Reading a Minibinder Interface on a Bacterial Formyltransferase

The surface in question is a helix lined with acidic side chains, the loop that follows it, and the start of a neighboring strand rich in nonpolar residues. It belongs to phosphoribosylglycinamide formyltransferase from an Acidobacteriota bacterium, and the chain used here may be only one domain of the protein. The binder covering it is a 72-residue helical minibinder. Both the structures and the outcomes below are computed, not measured, so read every statement about binding as a model's forecast.

Target sequence: MALSGQQLSSADARREELIEICAGLPEIVIEPAGETHLSLRIRKKIFSYYLFDHHGDGKIALCCKSNLNEQRRLVRDDPESFFVPAYLGSKGWIAIRLDLDEVDWSTVTELLRRAYQELAPRKLAALVDSAG

Starting binder sequence: MKEERKLRVARRIAEQYLKYRRQQPDASPEEQRALAARYAGLAGLVFGFSPKNPEKREKAFAKFLEEYLKSQ

Predicted structure:
Amino acid sequence: MALSGQQLSSADARREELIEICAGLPEIVIEPAGETHLSLRIRKKIFSYYLFDHHGDGKIALCCKSNLNEQRRLVRDDPESFFVPAYLGSKGWIAIRLDLDEVDWSTVTELLRRAYQELAPRKLAALVDSAG
Amino acid sequence: MKEERKLRVARRIAEQYLKYRRQQPDASPEEQRALAARYAGLAGLVFGFSPKNPEKREKAFAKFLEEYLKSQ
């Protein structure tokens, strides 16, 4: 099995896992951003980016809107998975690696839900809590 | 393998679409079409349909949704 073939298959799986999680967010809009990235938006507000192969390195990350306290805590507690994204980091966004062998999808879901709920209309945000 | 995963994700998309559609009993025809188009867009990302072909995306999603409902 070629490493590049396994890497491409894993990238498809990560992207599709993300889409599956996002299908549970009311009125979610996912759009391509360039050739390999996705933007995740609620109404007119982007709350997350999926970044594939951003520097030609084959790495996959999800950047989510958060806050500086949470950003610092996550990076401190698990620096292998979390990092401060360029540009958006000063605004409290957090990035999580999705290309590691063990991705904590429950944490990814929580990060996406929190970012979504901060920006979504109150009615839509409430549907995420009750729907699980 | 990757076909099974795509079908699993598409079924989840259909499930979520139907859930939210049922939560909007007073939605106008325009609002109903917008919801359907949004979820057809999600499904199109899974199956690789171009955003330049919204009619194709919507037809494919409607057909998938029909089959999903038969399988419930």

In the starting model, the binder's first helix runs along the acidic side. Its R5, K6, R8 and R12 pair with target glutamates E16, E17 and E20, while Q16 and Y20 reach A23, G24 and P26 further along. The second helix covers the nonpolar side: R38 lies on E27 and V29, L42 on I28 and I30, L45 on I30 and P32, and V46 on I19. Each design below changes one or two binder residues in the current lead, which at first is this starting sequence.

What happens with L to N at position 42? L42 sits in the second helix, with its side chain against the target's I28 and I30.

Result: predicted binding is sharply reduced, and the current lead stays. The model no longer places N42 confidently, so no new contacts can be read. A likely reason is that a polar amide is a poor partner for two isoleucines.

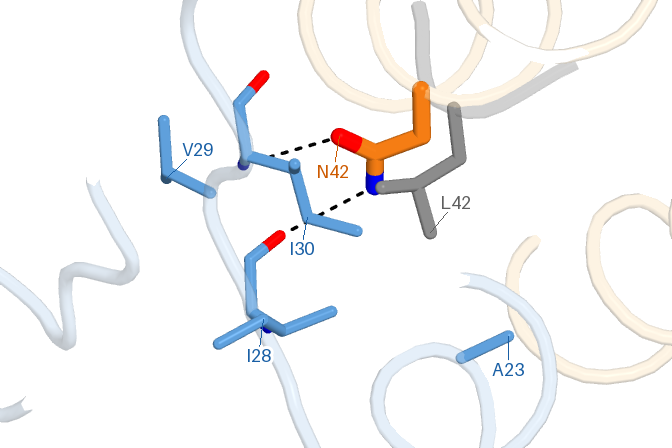
L to N at position 42, with the old side chain in gray, the new one in orange and target residues A23, I28, V29 and I30 in blue. Dashes in these pictures mark polar contacts in a single prediction; the text goes by what most predictions agree on, which may be fewer bonds.

Does Y to F at position 20 matter? Y20, in the first helix, hydrogen-bonds through its side chain to the backbone of the target's G24 and rests on P26 and L127. This mutation removes only the hydroxyl.

Result: predicted binding is unchanged, so the lead is kept as it was. F20 loses the hydrogen bond but lies against G24, P26 and L127, while the binder's L45 loses its contact with P32. The retained aromatic ring probably makes up for most of the missing hydroxyl.

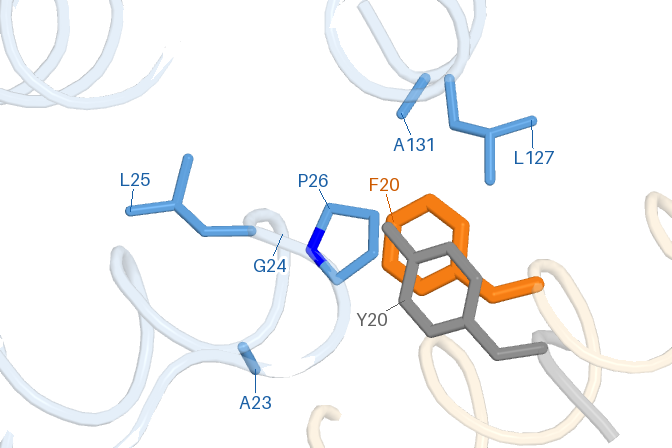
Y to F at position 20, beside target residues A23, G24, L25, P26, L127 and A131.

Can two neighbors in the second helix be exchanged, with R to Y at position 38 and Y to R at position 39? R38 lies against the target's E27 and V29. Y39 makes only light contact with A23, L25, P26 and E27.

Result: predicted affinity is far lower, and the design is dropped. Neither new side chain has a reliable position in the model. The swap moves a positive charge and an aromatic ring to new places, which may disturb both sites, but the pair was changed together and the blame can't be divided.

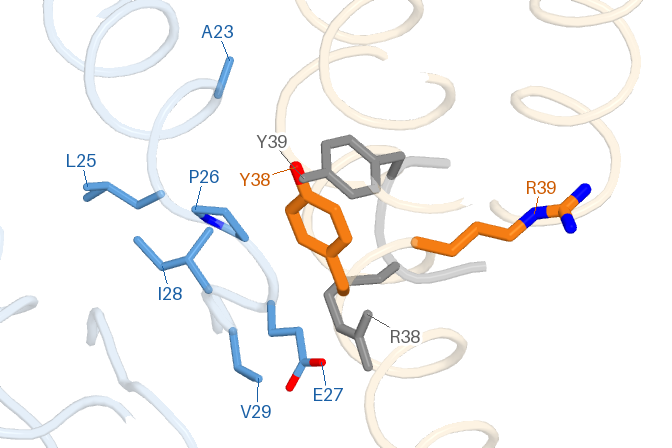
R to Y at position 38 and Y to R at position 39, near target residues A23, L25, P26, E27, I28 and V29.

Is there room for V to Y at position 9? V9 is in the first helix, lying against the target's E16 and E20.

Result: predicted binding falls steeply, and the current lead stands. The model gives Y9 no dependable placement. Tyrosine is much larger than valine, so crowding against the target helix is a plausible cause.

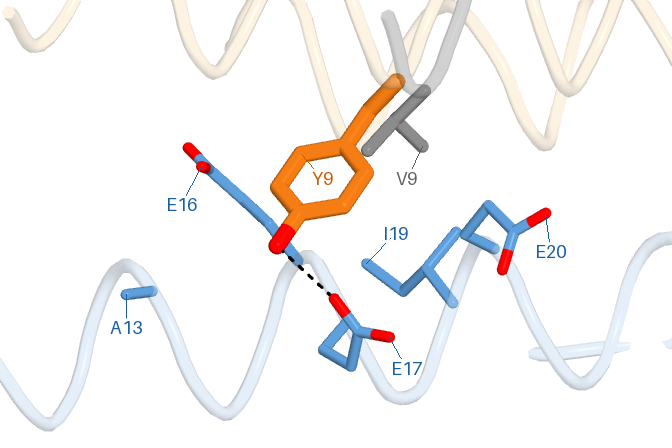
V to Y at position 9, facing target residues A13, E16, E17, I19 and E20.

How does Y to H at position 39 fare with R38 left in place? Y39 has the same light contacts as before, with A23, L25, P26 and E27 of the target.

Result: predicted binding is reduced, and the mutation is not carried forward. H39 has no lasting contact with the target. Histidine's ring is smaller and more polar than tyrosine's, which may suit this mostly nonpolar spot less well.

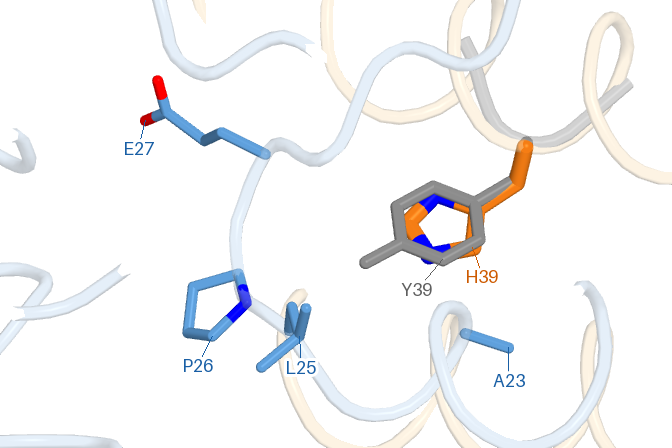
Y to H at position 39, near target residues A23, L25, P26 and E27.

What does Q to I at position 16 do? Q16 lies in the first helix, against the target's A23 and G24 where the acidic helix ends.

Result: predicted binding is improved, and this design becomes the current lead. I16 keeps A23 but gives up G24. Elsewhere the binder's R8 loses its salt bridge with E17, V9 its packing on E16, and L42 its contact with I28. The count of contacts therefore doesn't explain the gain; a nonpolar side chain may simply be a better match for A23 than a polar one.

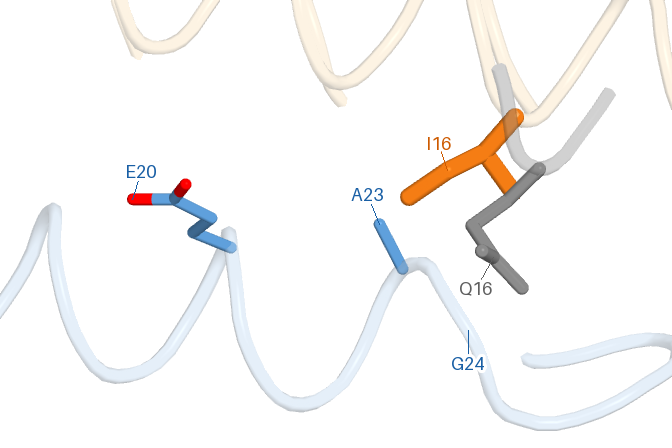
Q to I at position 16, next to target residues E20, A23 and G24.

Can the first helix give up a charge, with R to Y at position 5 alongside F to L at position 49? In the current lead, R5 touches the target's A13 and forms a salt bridge with E16. F49 sits in a loop with no steady target contact.

Result: predicted affinity is about the same, so neither mutation is kept. Y5 still rests on A13 but loses the salt bridge, and L49 remains clear of the target. Meanwhile R8 regains its salt bridge with E17, V9 packs on E16 once more, and L42 loses a contact with I19. The charge pairing recovered at R8 may offset the one lost at position 5.

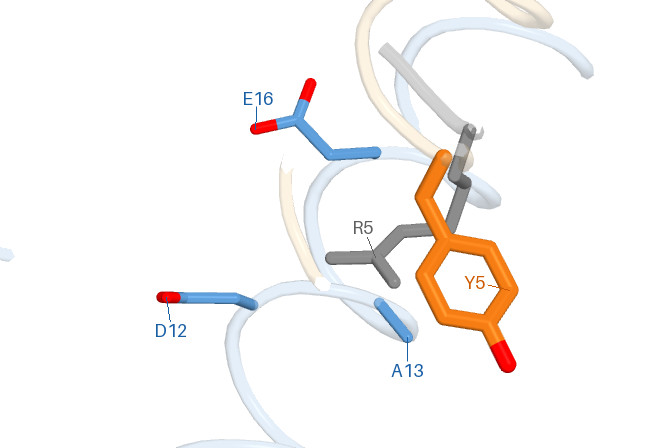
R to Y at position 5, near target residues D12, A13 and E16.

Are two side chains of equal size interchangeable, as in L to I at position 45? L45, in the second helix, packs on the target's I30 and P32, and its own backbone hydrogen-bonds to R15.

Result: predicted binding is reduced, and the lead does not change. I45 touches I19 and I30 but loses both P32 and the backbone hydrogen bond to R15. Isoleucine is as greasy as leucine but branches closer to the backbone, so shape is the likelier problem.

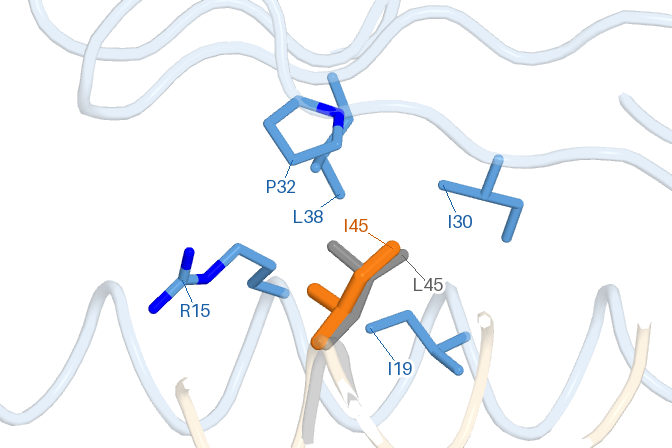
L to I at position 45, among target residues R15, I19, I30, P32 and L38.

What if that same L to I at position 45 is joined by V to L at position 9? V9 now only grazes E16 and E20 of the target, while L45 has the contacts just described.

Result: predicted binding drops sharply, and the current lead remains. Neither L9 nor I45 is placed with confidence. Since the change at position 45 alone costs less, the larger leucine at position 9 probably adds to the harm.

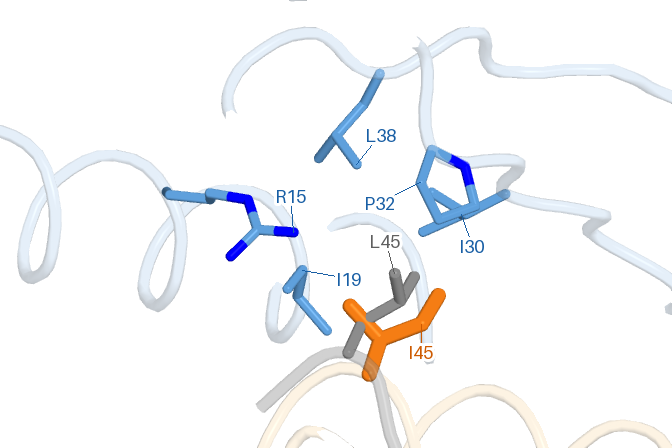
L to I at position 45, from the design that also changes position 9, with target residues R15, I19, I30, P32 and L38.

How does Y to F at position 20 behave in this lead, combined with F to L at position 49? Y20 hydrogen-bonds to the backbone of the target's G24, and F49 still has no steady contact there.

Result: predicted binding is improved, and both mutations enter the current lead. F20 gives up the hydrogen bond and lies against G24 and P26; L49 stays out of contact. The nonpolar ring may suit P26, but the two mutations arrived together, so the gain can't be assigned to either.

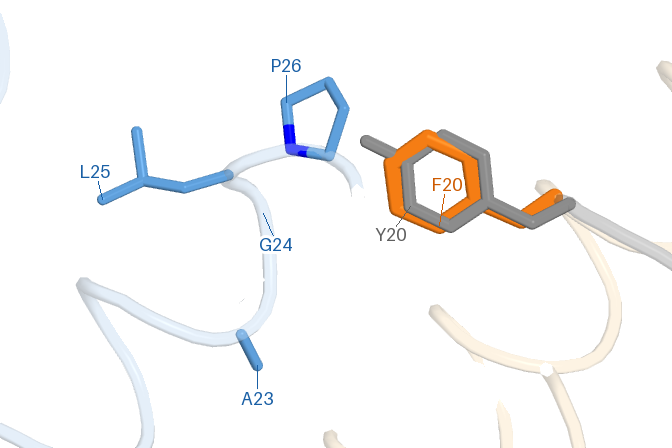
Y to F at position 20, beside target residues A23, G24, L25 and P26.

What about V to T at position 9, a change of polarity with little change in size? V9 makes only slight contact with the target's E16 and E20.

Result: predicted affinity is higher, and T9 joins the current lead. Its own contacts are as slight as valine's. Elsewhere V46 gains packing on E16, while R8 loses its salt bridge with E20. The contacts explain little here, though a small polar side chain may be more at ease than valine beside two glutamates.

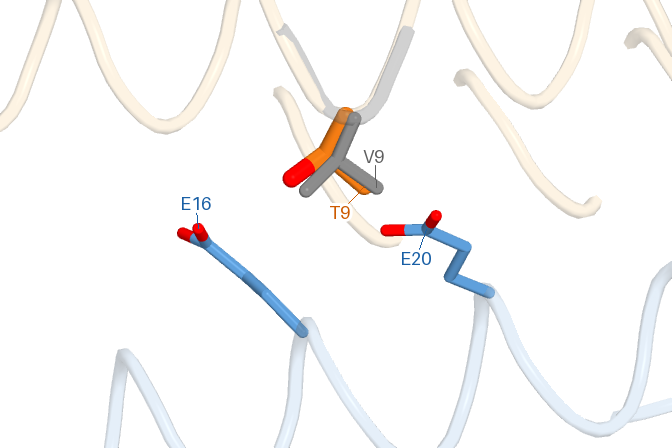
V to T at position 9, facing target residues E16 and E20.

Does Y to H at position 39 look different in the new lead, paired with R to Q at position 57? Y39 now packs on the target's A23 and hydrogen-bonds through its side chain to that residue's backbone. R57, in the third helix, has no steady target contact.

Result: predicted binding is reduced, and the lead stays put. H39 keeps both the packing and the hydrogen bond, Q57 touches nothing steadily, and the binder's I13 even gains A23. These contacts do not account for the loss.

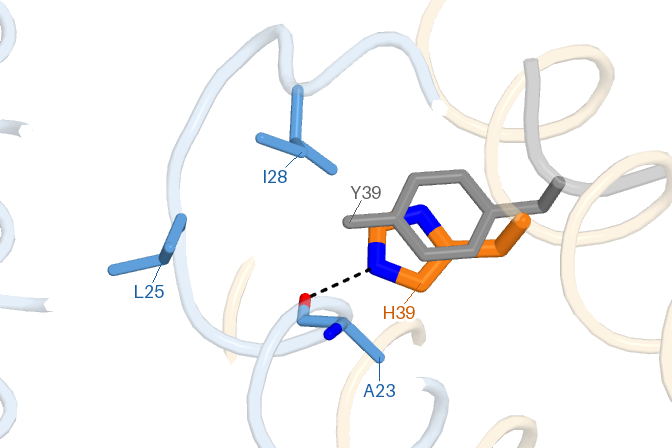
Y to H at position 39, from the design that also changes position 57, with target residues A23, L25 and I28.

And Y to H at position 39 by itself, in the same lead? The starting point is again Y39's packing on A23 and its hydrogen bond to the backbone there.

Result: predicted binding is strongly reduced, and Y39 remains. H39 holds the hydrogen bond but loses the packing on A23. The smaller ring probably covers less of the nonpolar surface.

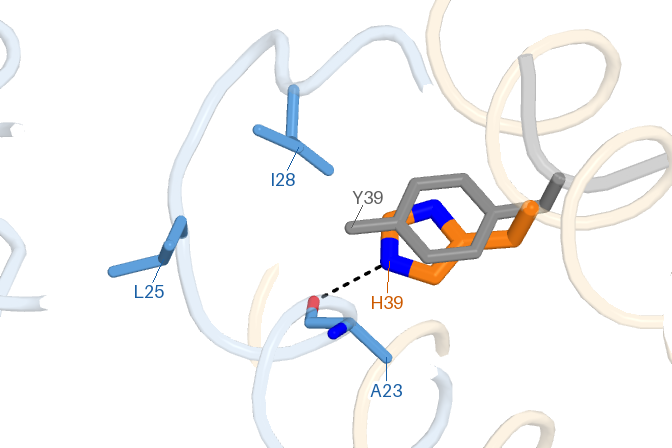
Y to H at position 39 as a single mutation, with target residues A23, L25 and I28.

What does K to A at position 70 change? K70 is near the end of the third helix, with no steady contact with the target.

Result: predicted binding is unchanged, and the lead is kept. A70 has no steady contact either, which fits a position outside the interface.

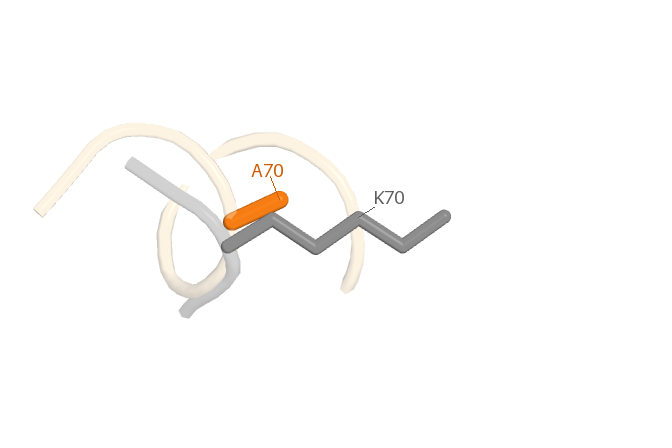
K to A at position 70, where no target residue is close enough to be drawn.

Could A to Q at position 34 alter the picture for Y to H at position 39? A34 has no steady target contact; Y39 has its packing and hydrogen bond at A23.

Result: predicted affinity is lower, and neither mutation is adopted. Q34 stays out of contact, and H39 keeps the hydrogen bond without the packing. That is the same loss seen with histidine alone, and the smaller ring is again the likely cause.

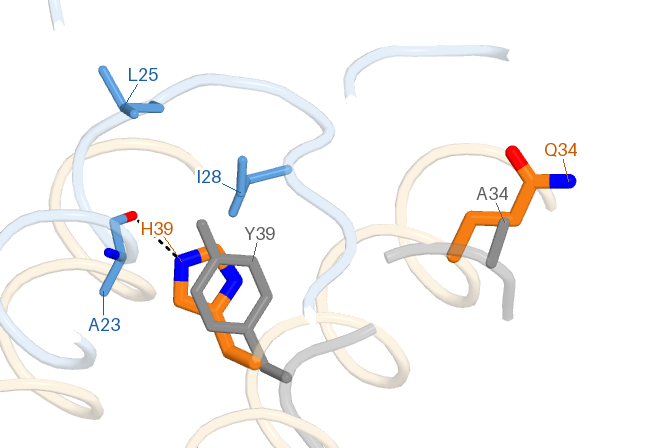
Y to H at position 39 and A to Q at position 34, with target residues A23, L25 and I28.

Finally, does G to A at position 41 matter? G41 is in the second helix, between contact residues, but has no steady target contact itself.

Result: predicted binding is unchanged, so G41 stays. A41 makes no steady contact, and one added methyl group away from the target appears to be tolerated.

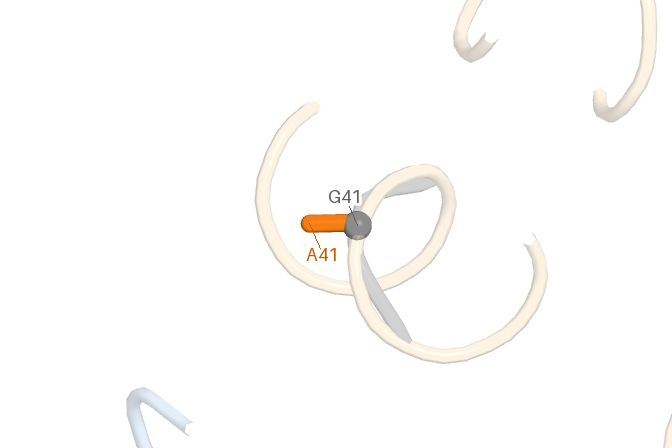
G to A at position 41, where no target residue is close enough to be drawn.

The overall best is therefore the lead carrying T9, I16, F20 and L49, with predicted binding far better than the starting design's.

Final binder sequence: MKEERKLRTARRIAEIYLKFRRQQPDASPEEQRALAARYAGLAGLVFGLSPKNPEKREKAFAKFLEEYLKSQ

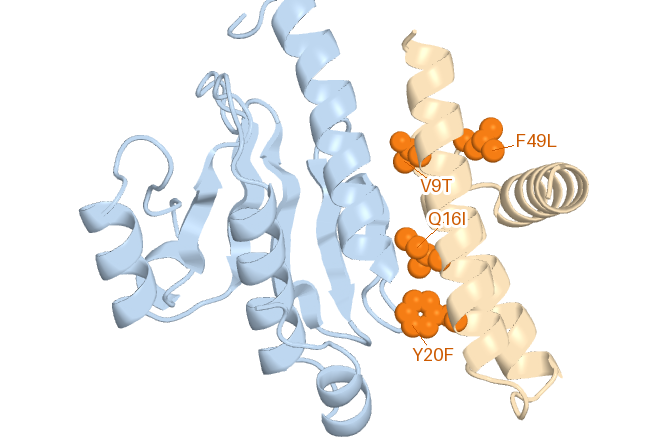
The whole final complex, with the target in pale blue, the binder in pale orange and the side chains that differ from the start as orange spheres.

What does this target want from a binder? Along its acidic helix, the modelled interface uses positive charge: K6 pairs with D12 and E16, and R12 lies against E20. Neither was varied, so their importance is inferred from contacts alone. R5 seems more replaceable, since tyrosine there left the prediction unchanged, albeit alongside a second mutation. Position 9, between those charges, favors a small side chain: threonine beats valine, tyrosine fails badly, and leucine appears harmful in the one pairing tried.

Where the helix gives way to the loop, the predictions favor nonpolar and aromatic side chains. Isoleucine at position 16 suits A23 better than glutamine. Position 20 accepts phenylalanine in place of tyrosine, though whether it contributes to the later gain is unresolved. Position 39 should stay tyrosine: histidine lowers predicted binding in every design that includes it, and arginine fails in the swap with position 38.

Over the strand, leucine is the side chain to keep at positions 42 and 45, facing I30 and, from position 45, P32. Avoid a polar replacement at 42, and don't assume isoleucine can stand in for leucine at 45. Away from the contact surface, the changes at positions 41 and 70 make no predicted difference, so the predictions favor spending effort on the residues that face the target.